# Reading a Modelled Interface on TusD, One Substitution at a Time

The target is the sulfurtransferase complex subunit TusD from an Oceanospirillaceae bacterium.

Target sequence: MPNLTTVKPSAPNTGSLTYTIVVRCGADQQSQALSAFCFTKELLLQGHQVIRVFFYQQGVYLASGLKVMPQDETNLTTLWQQLSIDHDLELGVCIAAALQAGVVDQQEANRYELRGDNLAARFTLVGLGQLAAASAECDRLVSFGG

Starting minibinder: DPSAKDLLLDLLKKGGGSKKDYEKVLKEFLKENGLDEDIAKDVAAFVKDIVEADFDPEGLDVEFFINFFKSLLEAQ

Folding the sequences together gives this model.
């Protein structure tokens, strides 16, 4: 089930809040992964600030650029990429989880002498410290999946 | 959709005030409007969790949730 965690009380009635979004699912929990995207998109469209979207656990697979979707099925990777472009939204991917899942950027592929890299554009590998920092700074943390 | 706005207003007024299972009511409403059953179930539970977490709805009003649901319908 999706989880909402209220990190701290809302700021005085401003009508605009800051969010950290954590996505712990992909194809394994497709309804929750779709909800994460649609929720984040609507936050941005209504003028809320999304500090970071953080992909963790099975969510790291959403950052792979080497997926082939059945015809006419939603490609959440492409949707997240476009949302990032449209709003300058940071898409952070847990580096430890990504590497274990075989989701790598050029730097890590070279470091470990892998045959190639597959991280989709707009996604960046980051450490869990960035999630902790974002969580301490945001008004709300919303987690999907897990 | 006026009935959707009334339902969400009631839910956002502190978990529907009195009633017990607005999650079930919201799920059935979403299904009636064409949302896939698995998605409707997850979304209804998610909205319930938002309200029960003592979430201040100042930033997330009825129009937010209506547009969120429309986005889900388009994307599914």
């Amino acid at each position: 089930m999706p989880n909402l965690t209220t990190v701290k009380p809302s700021a005085p009635n401003t009508g605009s809040l800051t969010y950290t979004i954590v996505v712990r699912c992909g194809a394994d929990q497709q309804s929750q992964a779709l909800s994460a995207f649609c929720f984040t998109k609507e936050l941005l469209l209504q003028g809320h600030q999304v500090i970071r979207v953080f992909f963790y656990q099975q969510g790291v697979y959403l950052a792979s650029g080497l997926k082939v979707m059945p015809q006419d099925e939603t490609n959440l990777t492409t949707l997240w990429q476009q949302l990032s472009i449209d709003h300058d939204l940071e898409l952070g991917v847990c580096i430890a989880a990504a590497l274990q899942a075989g989701v790598v950027d050029q730097q890590e592929a070279n470091r470990y002498e892998l045959r190639g890299d597959n991280l989709a554009a707009r996604f960046t590998l980051v450490g869990l410290g960035q999630l902790a920092a974002a969580s301490a700074e945001c008004d709300r943390l919303v987690s999907f999946g897990g | 959709d006026p009935s959707a706005k009334d339902l969400l207003l009631d839910l956002l007024k502190k978990g529907g005030g009195s009633k017990k299972d607005y999650e079930k009511v919201l799920k059935e409403f979403l299904k009636e409007n064409g949302l896939d059953e698995d998605i409707a179930k997850d979304v209804a539970a998610f909205v319930k969790d938002i309200v029960e977490a003592d979430f201040d709805p100042e930033g997330l009003d009825v129009e937010f949730f209506i547009n969120f649901f429309k986005s889900l319908l388009e994307a599914q």

All the structures here, and every change in binding, were computed; none was measured.

## Helix 4 against the target's F39 and L43

The first step was F64H, in the binder's helix 4. The variant ranked far lower than the starting design, so the start remained the running best. F64 had lain against the target's F39, E42, L43 and Q46, a mostly greasy surface with polar edges. With histidine there, the model gave no placement reliable enough to compare contacts. A likely reason is that histidine is smaller and more polar than phenylalanine, and so a poorer partner for F39 and L43.

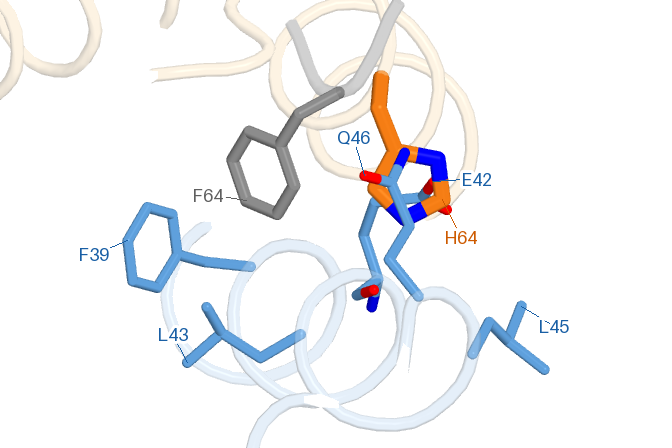
Close-up of F64H, laid onto the earlier design's pose, with the old side chain in gray, the new one in orange and the target's F39, E42, L43, L45 and Q46 in blue. These views use one predicted model apiece and draw its polar contacts as dashes; the text counts only contacts that most of the models share.

The second step returned to that position with F64L and added F55Y, in the loop between helices 3 and 4. Together they came out far behind in the prediction, and neither was kept. L64 still touched the same four target residues as F64 had, and residue 55 had no lasting target contact before or after. What changed was the wider pose. It shifted, and the binder's F46 lost the target's P2, I50 lost L4, and the backbone of G59 lost its hydrogen bond to H48. D61 gained a hydrogen bond to H48 in exchange. Leucine is greasy but lacks the aromatic ring, which may have mattered, though the pair can't tell us which substitution did the damage.

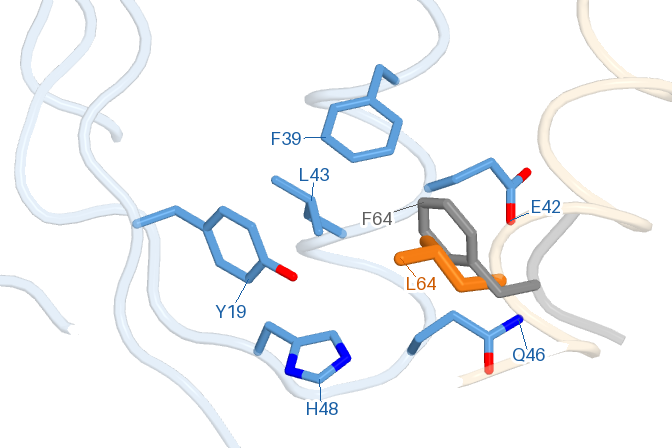
Close-up of F64L, with the target's Y19, F39, E42, L43, Q46 and H48 drawn.

## The start of helix 3

Next came D38K, a full reversal of charge near the start of the binder's helix 3. The modelled interface neither improved nor deteriorated to any real degree, and the running best was left unchanged. D38 had only grazed the target's S31, and K38 did no more. Elsewhere, the binder's F55 picked up the target's Y19 while I50 let go of L4. With so little contact at position 38, its charge probably had little to act on.

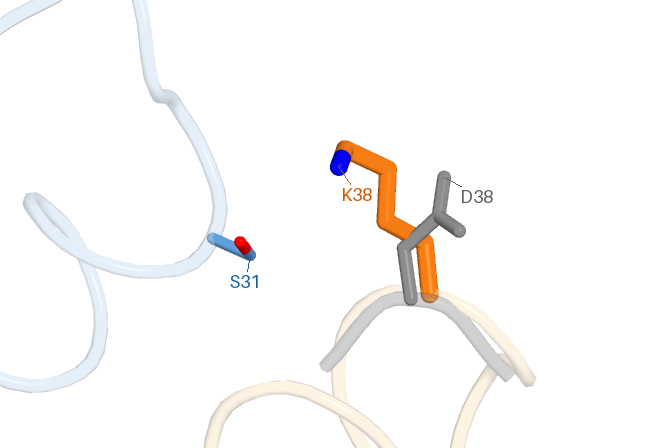
Close-up of D38K, with the target's S31 drawn.

## The loop between helices 3 and 4

The fourth step, D56G, took a charged side chain out of the loop. Predicted affinity rose, and G56 was carried forward in a new running best. D56 had made only slight contact with the target's S10 and R140, and glycine, with no side chain, made no lasting contact at all. Meanwhile F55 next door settled against the target's Y19. That contact can't be the whole story, because it had also appeared with D38K, where nothing was gained. Glycine gives a backbone more freedom, so the loop may simply have fitted better.

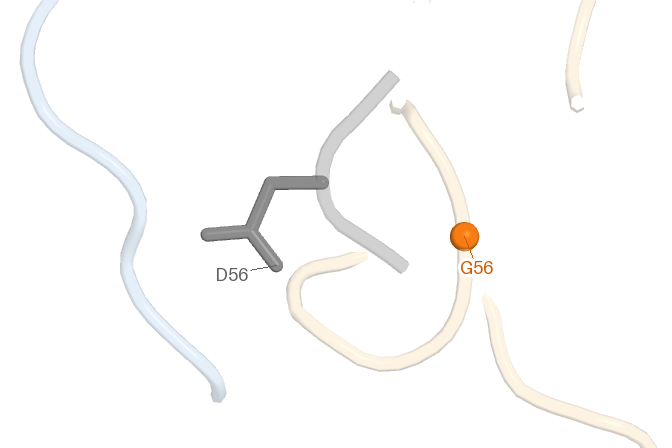
Close-up of D56G, with the old binder laid onto the new pose and no target residue close enough to be drawn.

Two substitutions followed together a little further along the loop: L60K and D61E. The design ranked far lower than the running best, and both were dropped. L60 had been resting on the target's F39, whereas K60 lost that contact and only brushed Q46. D61 had grazed Q46, and E61 touched nothing steadily. The likelier culprit is the lysine, since a charged group is a poor replacement for a greasy one beside an aromatic ring. Still, the two were never tried apart.

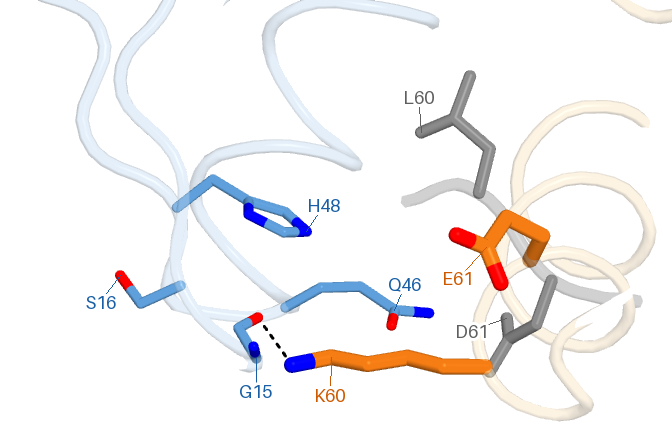
Close-up of L60K and D61E, with the old binder laid onto the new pose and the target's G15, S16, Q46 and H48 drawn.

With F55P, the sixth step removed an aromatic side chain that by now touched the target's T6, Y19, R140 and V142. You might expect a large effect, yet the prediction placed the variant about level with the running best, which kept its F55. P55 held none of those contacts. In their place, the binder's D54 formed a salt bridge with the target's R140, and L60 reached H48. Those gains may have offset the loss, which would make F55 useful but replaceable.

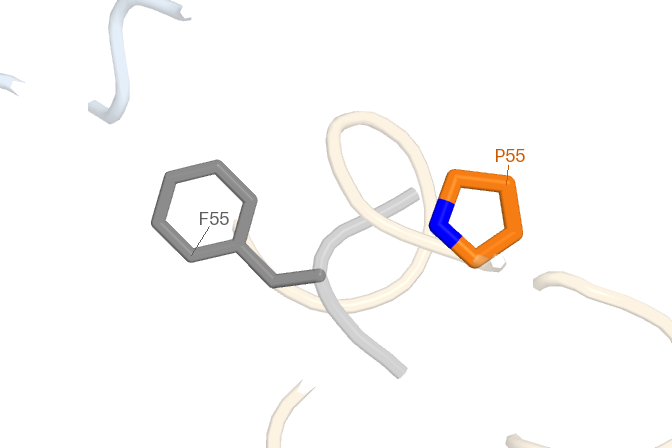
Close-up of F55P, with the old binder laid onto the new pose and no target residue close enough to be drawn.

The loop changed again with E58P. This one came out ahead in the prediction, and P58 joined G56 in the running best. E58 had made faint contact with the target's N13, G15 and L17; P58 gave up that spread for a firmer contact with N13 alone. Proline is uncharged and stiffens a backbone, so a loop held more firmly in shape is one plausible reason.

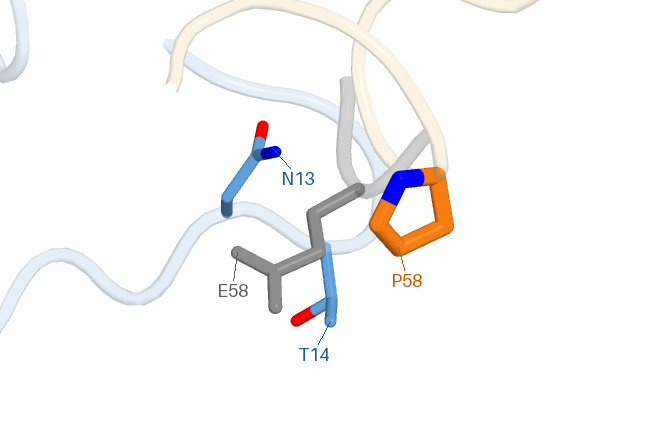
Close-up of E58P, with the old binder laid onto the new pose and the target's N13 and T14 drawn.

## The far end of helix 4

The eighth step paired L72I with A75L, near the end of the binder. The modelled interface improved, and both substitutions were carried forward. At position 72 contact actually shrank: L72 had touched the target's L34 and C38, and I72 kept only C38. At position 75 it grew. A75 had met L34, while L75 met L34, F37 and L79, and the backbone hydrogen bond from residue 75 to the target's T74 survived. P58 lost its contact with N13 along the way. The larger greasy side chain at 75 looks like the better explanation, but the pair was not separated, so I72 may have helped, done nothing or cost a little.

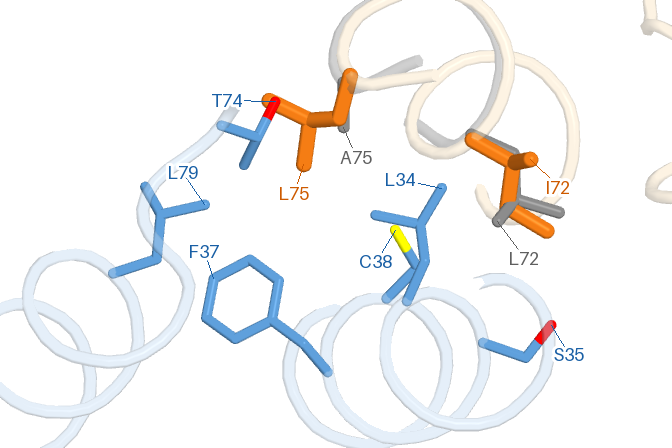
Close-up of A75L and L72I, with the target's L34, S35, F37, C38, T74 and L79 drawn.

## The middle of helix 3

Back in helix 3, V43N and F46A were made together. The result ranked far lower, and the running best stood. V43 had only skimmed the target's S35, and N43 formed a hydrogen bond to S31. F46 had been lying against T5, F39, V142 and F144; A46 touched only Q32. The pose shifted too. The binder's D42 lost its hydrogen bond and its contact with S31, and D54 lost a backbone hydrogen bond to N13, while I50 gained F144. Shrinking a phenylalanine in greasy surroundings is an obvious suspect, but this step alone couldn't clear the asparagine.

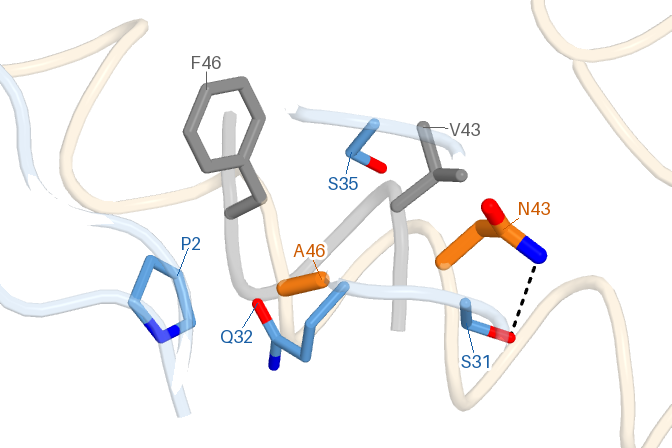
Close-up of F46A and V43N, with the old binder laid onto the new pose and the target's P2, S31, Q32 and S35 drawn.

The next step combined L30F, in helix 2, with D54H, where helix 3 gives way to the loop. Predicted affinity fell a long way, and neither substitution was kept. Residue 30 had no steady target contact in either version. H54 exchanged the backbone hydrogen bond to the target's N13 for a hydrogen bond to R140 and contact with V142. Around it the pose moved: F46 left F39 for Q32 and S35, I50 reached F144, and D42 lost S31 altogether. The contacts show a rearranged interface, but not which substitution set it off.

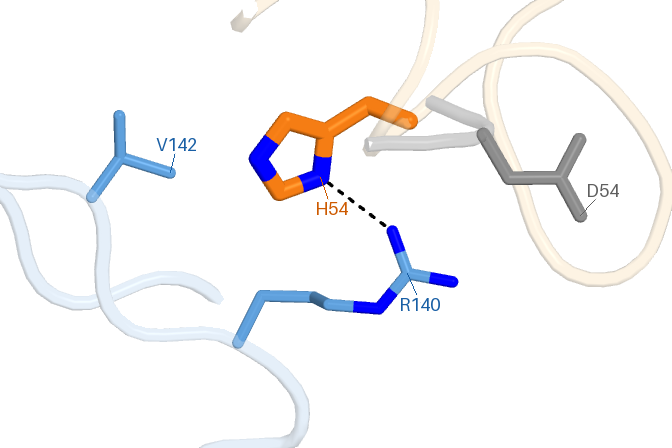
Close-up of D54H, with the old binder laid onto the new pose and the target's R140 and V142 drawn.

Then V43N was tried on its own. It still came out far behind in the prediction, and V43 stayed. This time N43 formed a hydrogen bond to the target's S35, while the backbone of G56 lost its bond to N13. So asparagine was costly here even with F46 intact, and one added hydrogen bond did not make up for it. The listed contacts don't fully explain so large a drop; asparagine's greater polarity may be part of it.

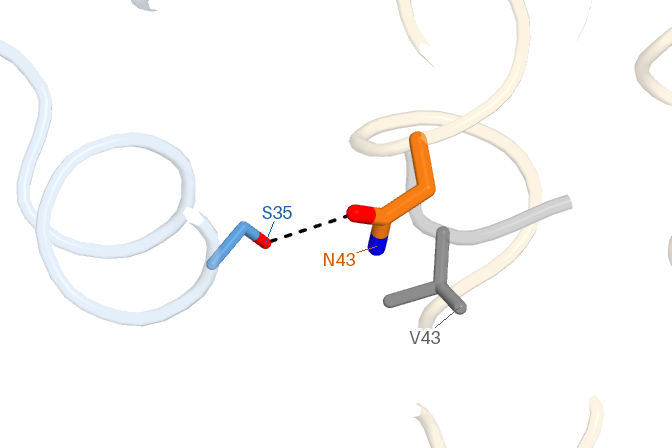
Close-up of V43N, with the target's S35 drawn.

## The loop and helix 3, revisited

P57E put a charged residue between G56 and P58. The variant ranked plainly lower, and P57 was retained. P57 had barely met the target's N13. With glutamate, the backbones of residues 57 and 58 made hydrogen bonds to R140, and that of G59 made one to H48. Against that, D54 and G56 both lost their backbone bonds to N13, and L60 lost H48. Glutamate lacks proline's stiffness, so the loop may have slipped out of its earlier shape.

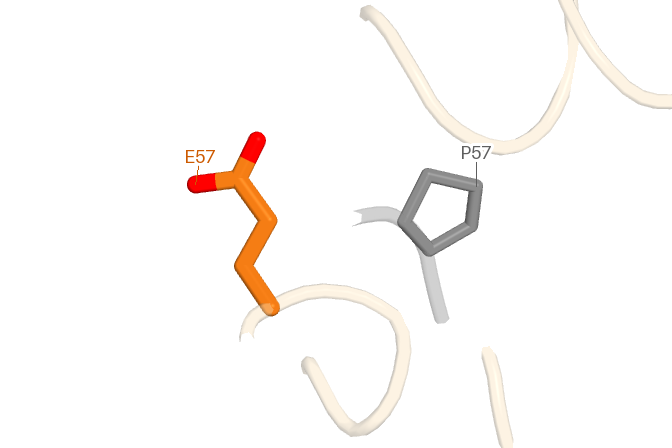
Close-up of P57E, with the old binder laid onto the new pose and no target residue close enough to be drawn.

F46A now came alone. The modelled interface deteriorated badly, and F46 stayed in the running best. A46 touched only the target's P2, in place of T5, F39, V142 and F144. D42 no longer touched S31, D54 lost its backbone bond to N13, and F55 lost R140. With no other substitution present, the drop belonged to F46A itself, most likely because alanine is too small to cover that greasy surface.

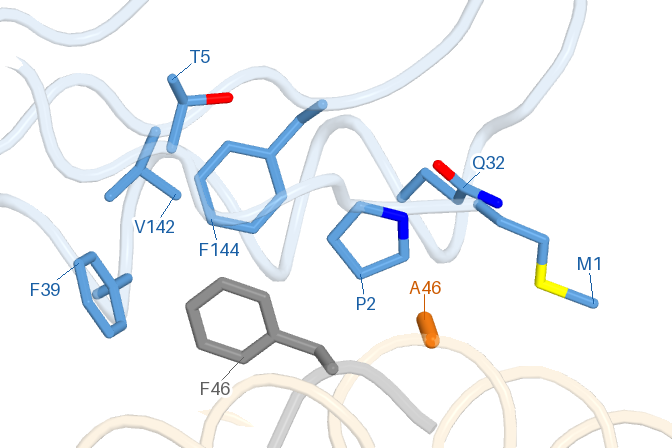
Close-up of F46A, with the target's M1, P2, T5, Q32, F39, V142 and F144 drawn.

One residue earlier in the helix, A45K was tested. It came out behind in the prediction, by a clear but not extreme margin, and A45 was kept. The alanine had no steady target contact, whereas the lysine lay against the target's M1. This was a contact gained without a benefit, perhaps because a charged side chain gets little from a greasy methionine.

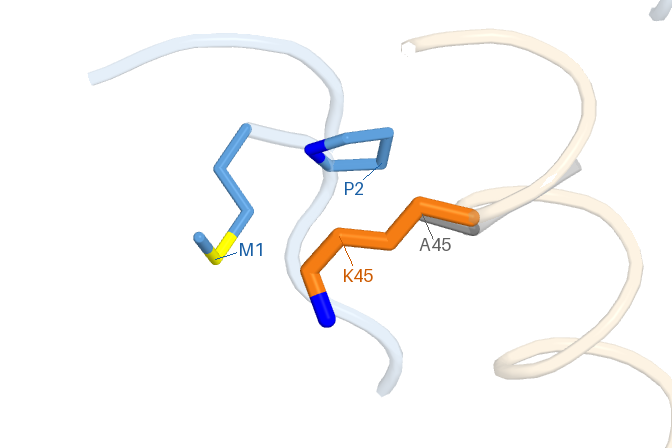
Close-up of A45K, with the target's M1 and P2 drawn.

P57E returned, now with Q76N at the very end of the binder. Predicted affinity dropped steeply, and the running best was unchanged. E57 barely reached the target's R140. Q76 had made slight contact with L34, and N76 made none. The loop again lost its backbone bonds from D54 and G56 to N13, and L60 again lost H48, despite new backbone bonds from F55 and P58 to R140 and contact between P58 and L17. P57E had already fared worse alone. The steeper fall hints that Q76N didn't help, but it was never tried by itself.

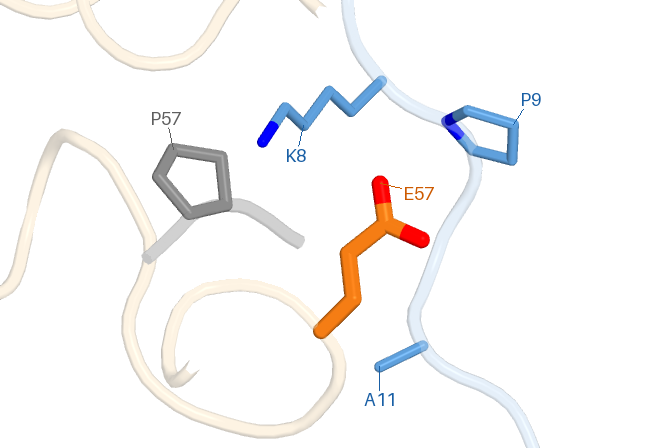
Close-up of P57E, with the old binder laid onto the new pose and the target's K8, P9 and A11 drawn.

The next pair was F46A with D54H. It ranked far below the running best, and both were set aside. A46 met only the target's Q32. H54 gained a hydrogen bond to R140 and contact with R140 and V142, but gave up the backbone bond to N13. The pose shifted, D42 lost S31 and F55 lost R140, although I50 gained F144 and L60 gained L43. F46A was already very costly alone, and the new histidine contacts evidently didn't rescue it.

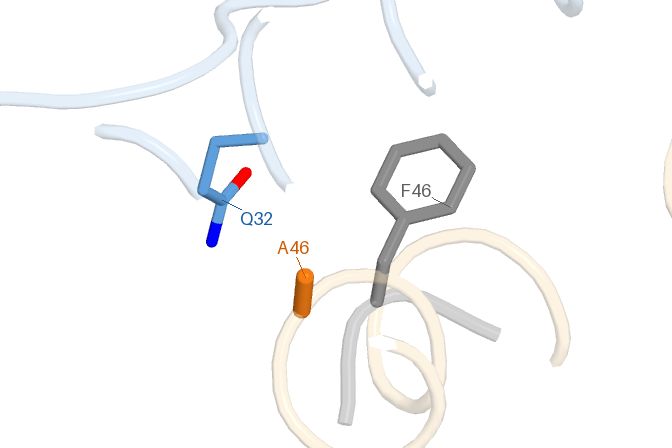
Close-up of F46A, with the old binder laid onto the new pose and the target's Q32 drawn.

Position 46 was then given threonine, F46T. Once more the variant came out far behind in the prediction, and the phenylalanine stayed. T46 made a hydrogen bond to the target's N3 but lost T5, F39, V142 and F144, while D54 and G56 lost their backbone bonds to N13. Threonine is small and partly polar, so it probably couldn't replace a large aromatic ring.

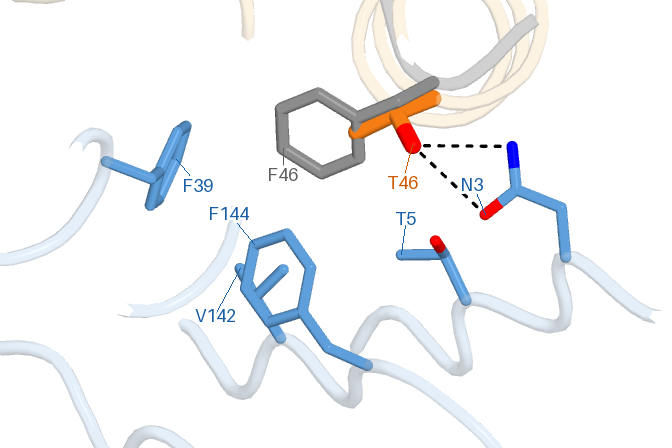
Close-up of F46T, with the target's N3, T5, F39, V142 and F144 drawn.

The last step was A53V, near the end of helix 3. It ranked lower by a plain margin, and A53 was kept. The alanine had no steady target contact, while V53 touched the target's L4. D54 gained a hydrogen bond to Y19 and a salt bridge with R140. In return, D54 and G56 lost their backbone bonds to N13, and F55 lost R140. The added bulk may have disturbed the neighboring loop, though the contacts alone can't settle it.

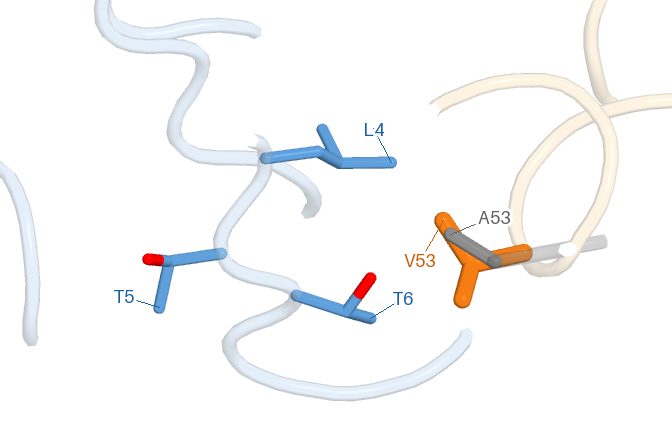
Close-up of A53V, with the target's L4, T5 and T6 drawn.

## The final complex

The running best at the end was the starting design with D56G, E58P, L72I and A75L, and it ranked far higher than the start in the prediction.

Final design: DPSAKDLLLDLLKKGGGSKKDYEKVLKEFLKENGLDEDIAKDVAAFVKDIVEADFGPPGLDVEFFINFFKSILELQ

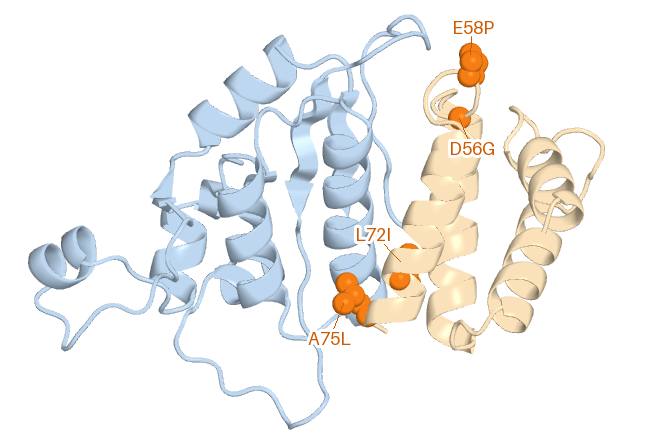
The whole final complex, with the target in pale blue, the binder in pale orange and the side chains that differ from the start as orange spheres.

## What this target wants from a binder

The predictions favor a large aromatic side chain at position 46, facing the target's T5, F39, V142 and F144. Alanine and threonine both failed badly there, even when they found other partners. Phenylalanine is also the best choice seen at 64, against F39, E42, L43 and Q46. Histidine was much worse, and leucine was too, though only alongside F55Y. At 60, a greasy residue near F39 looks preferable to lysine, with the caution that D61E came along with it.

At the end of helix 4, the predictions favor a greasy residue at 75 that reaches L34, F37 and L79. Leucine did this, but its credit is shared with I72.

In the loop, glycine at 56 and proline at 58 were favored, as was keeping proline at 57. The backbone bonds from D54 and G56 to the target's N13 were lost in several weaker variants, so they seem worth protecting, though no step tested them in isolation. F55 made broad contact, yet proline there scored about the same.

Finally, the predictions warn against counting new contacts as progress. V43N, A45K and A53V each gained one and still fell behind. Small or greasy residues already in place on helix 3 are best left alone, while position 38, at the rim, tolerated even a reversal of charge.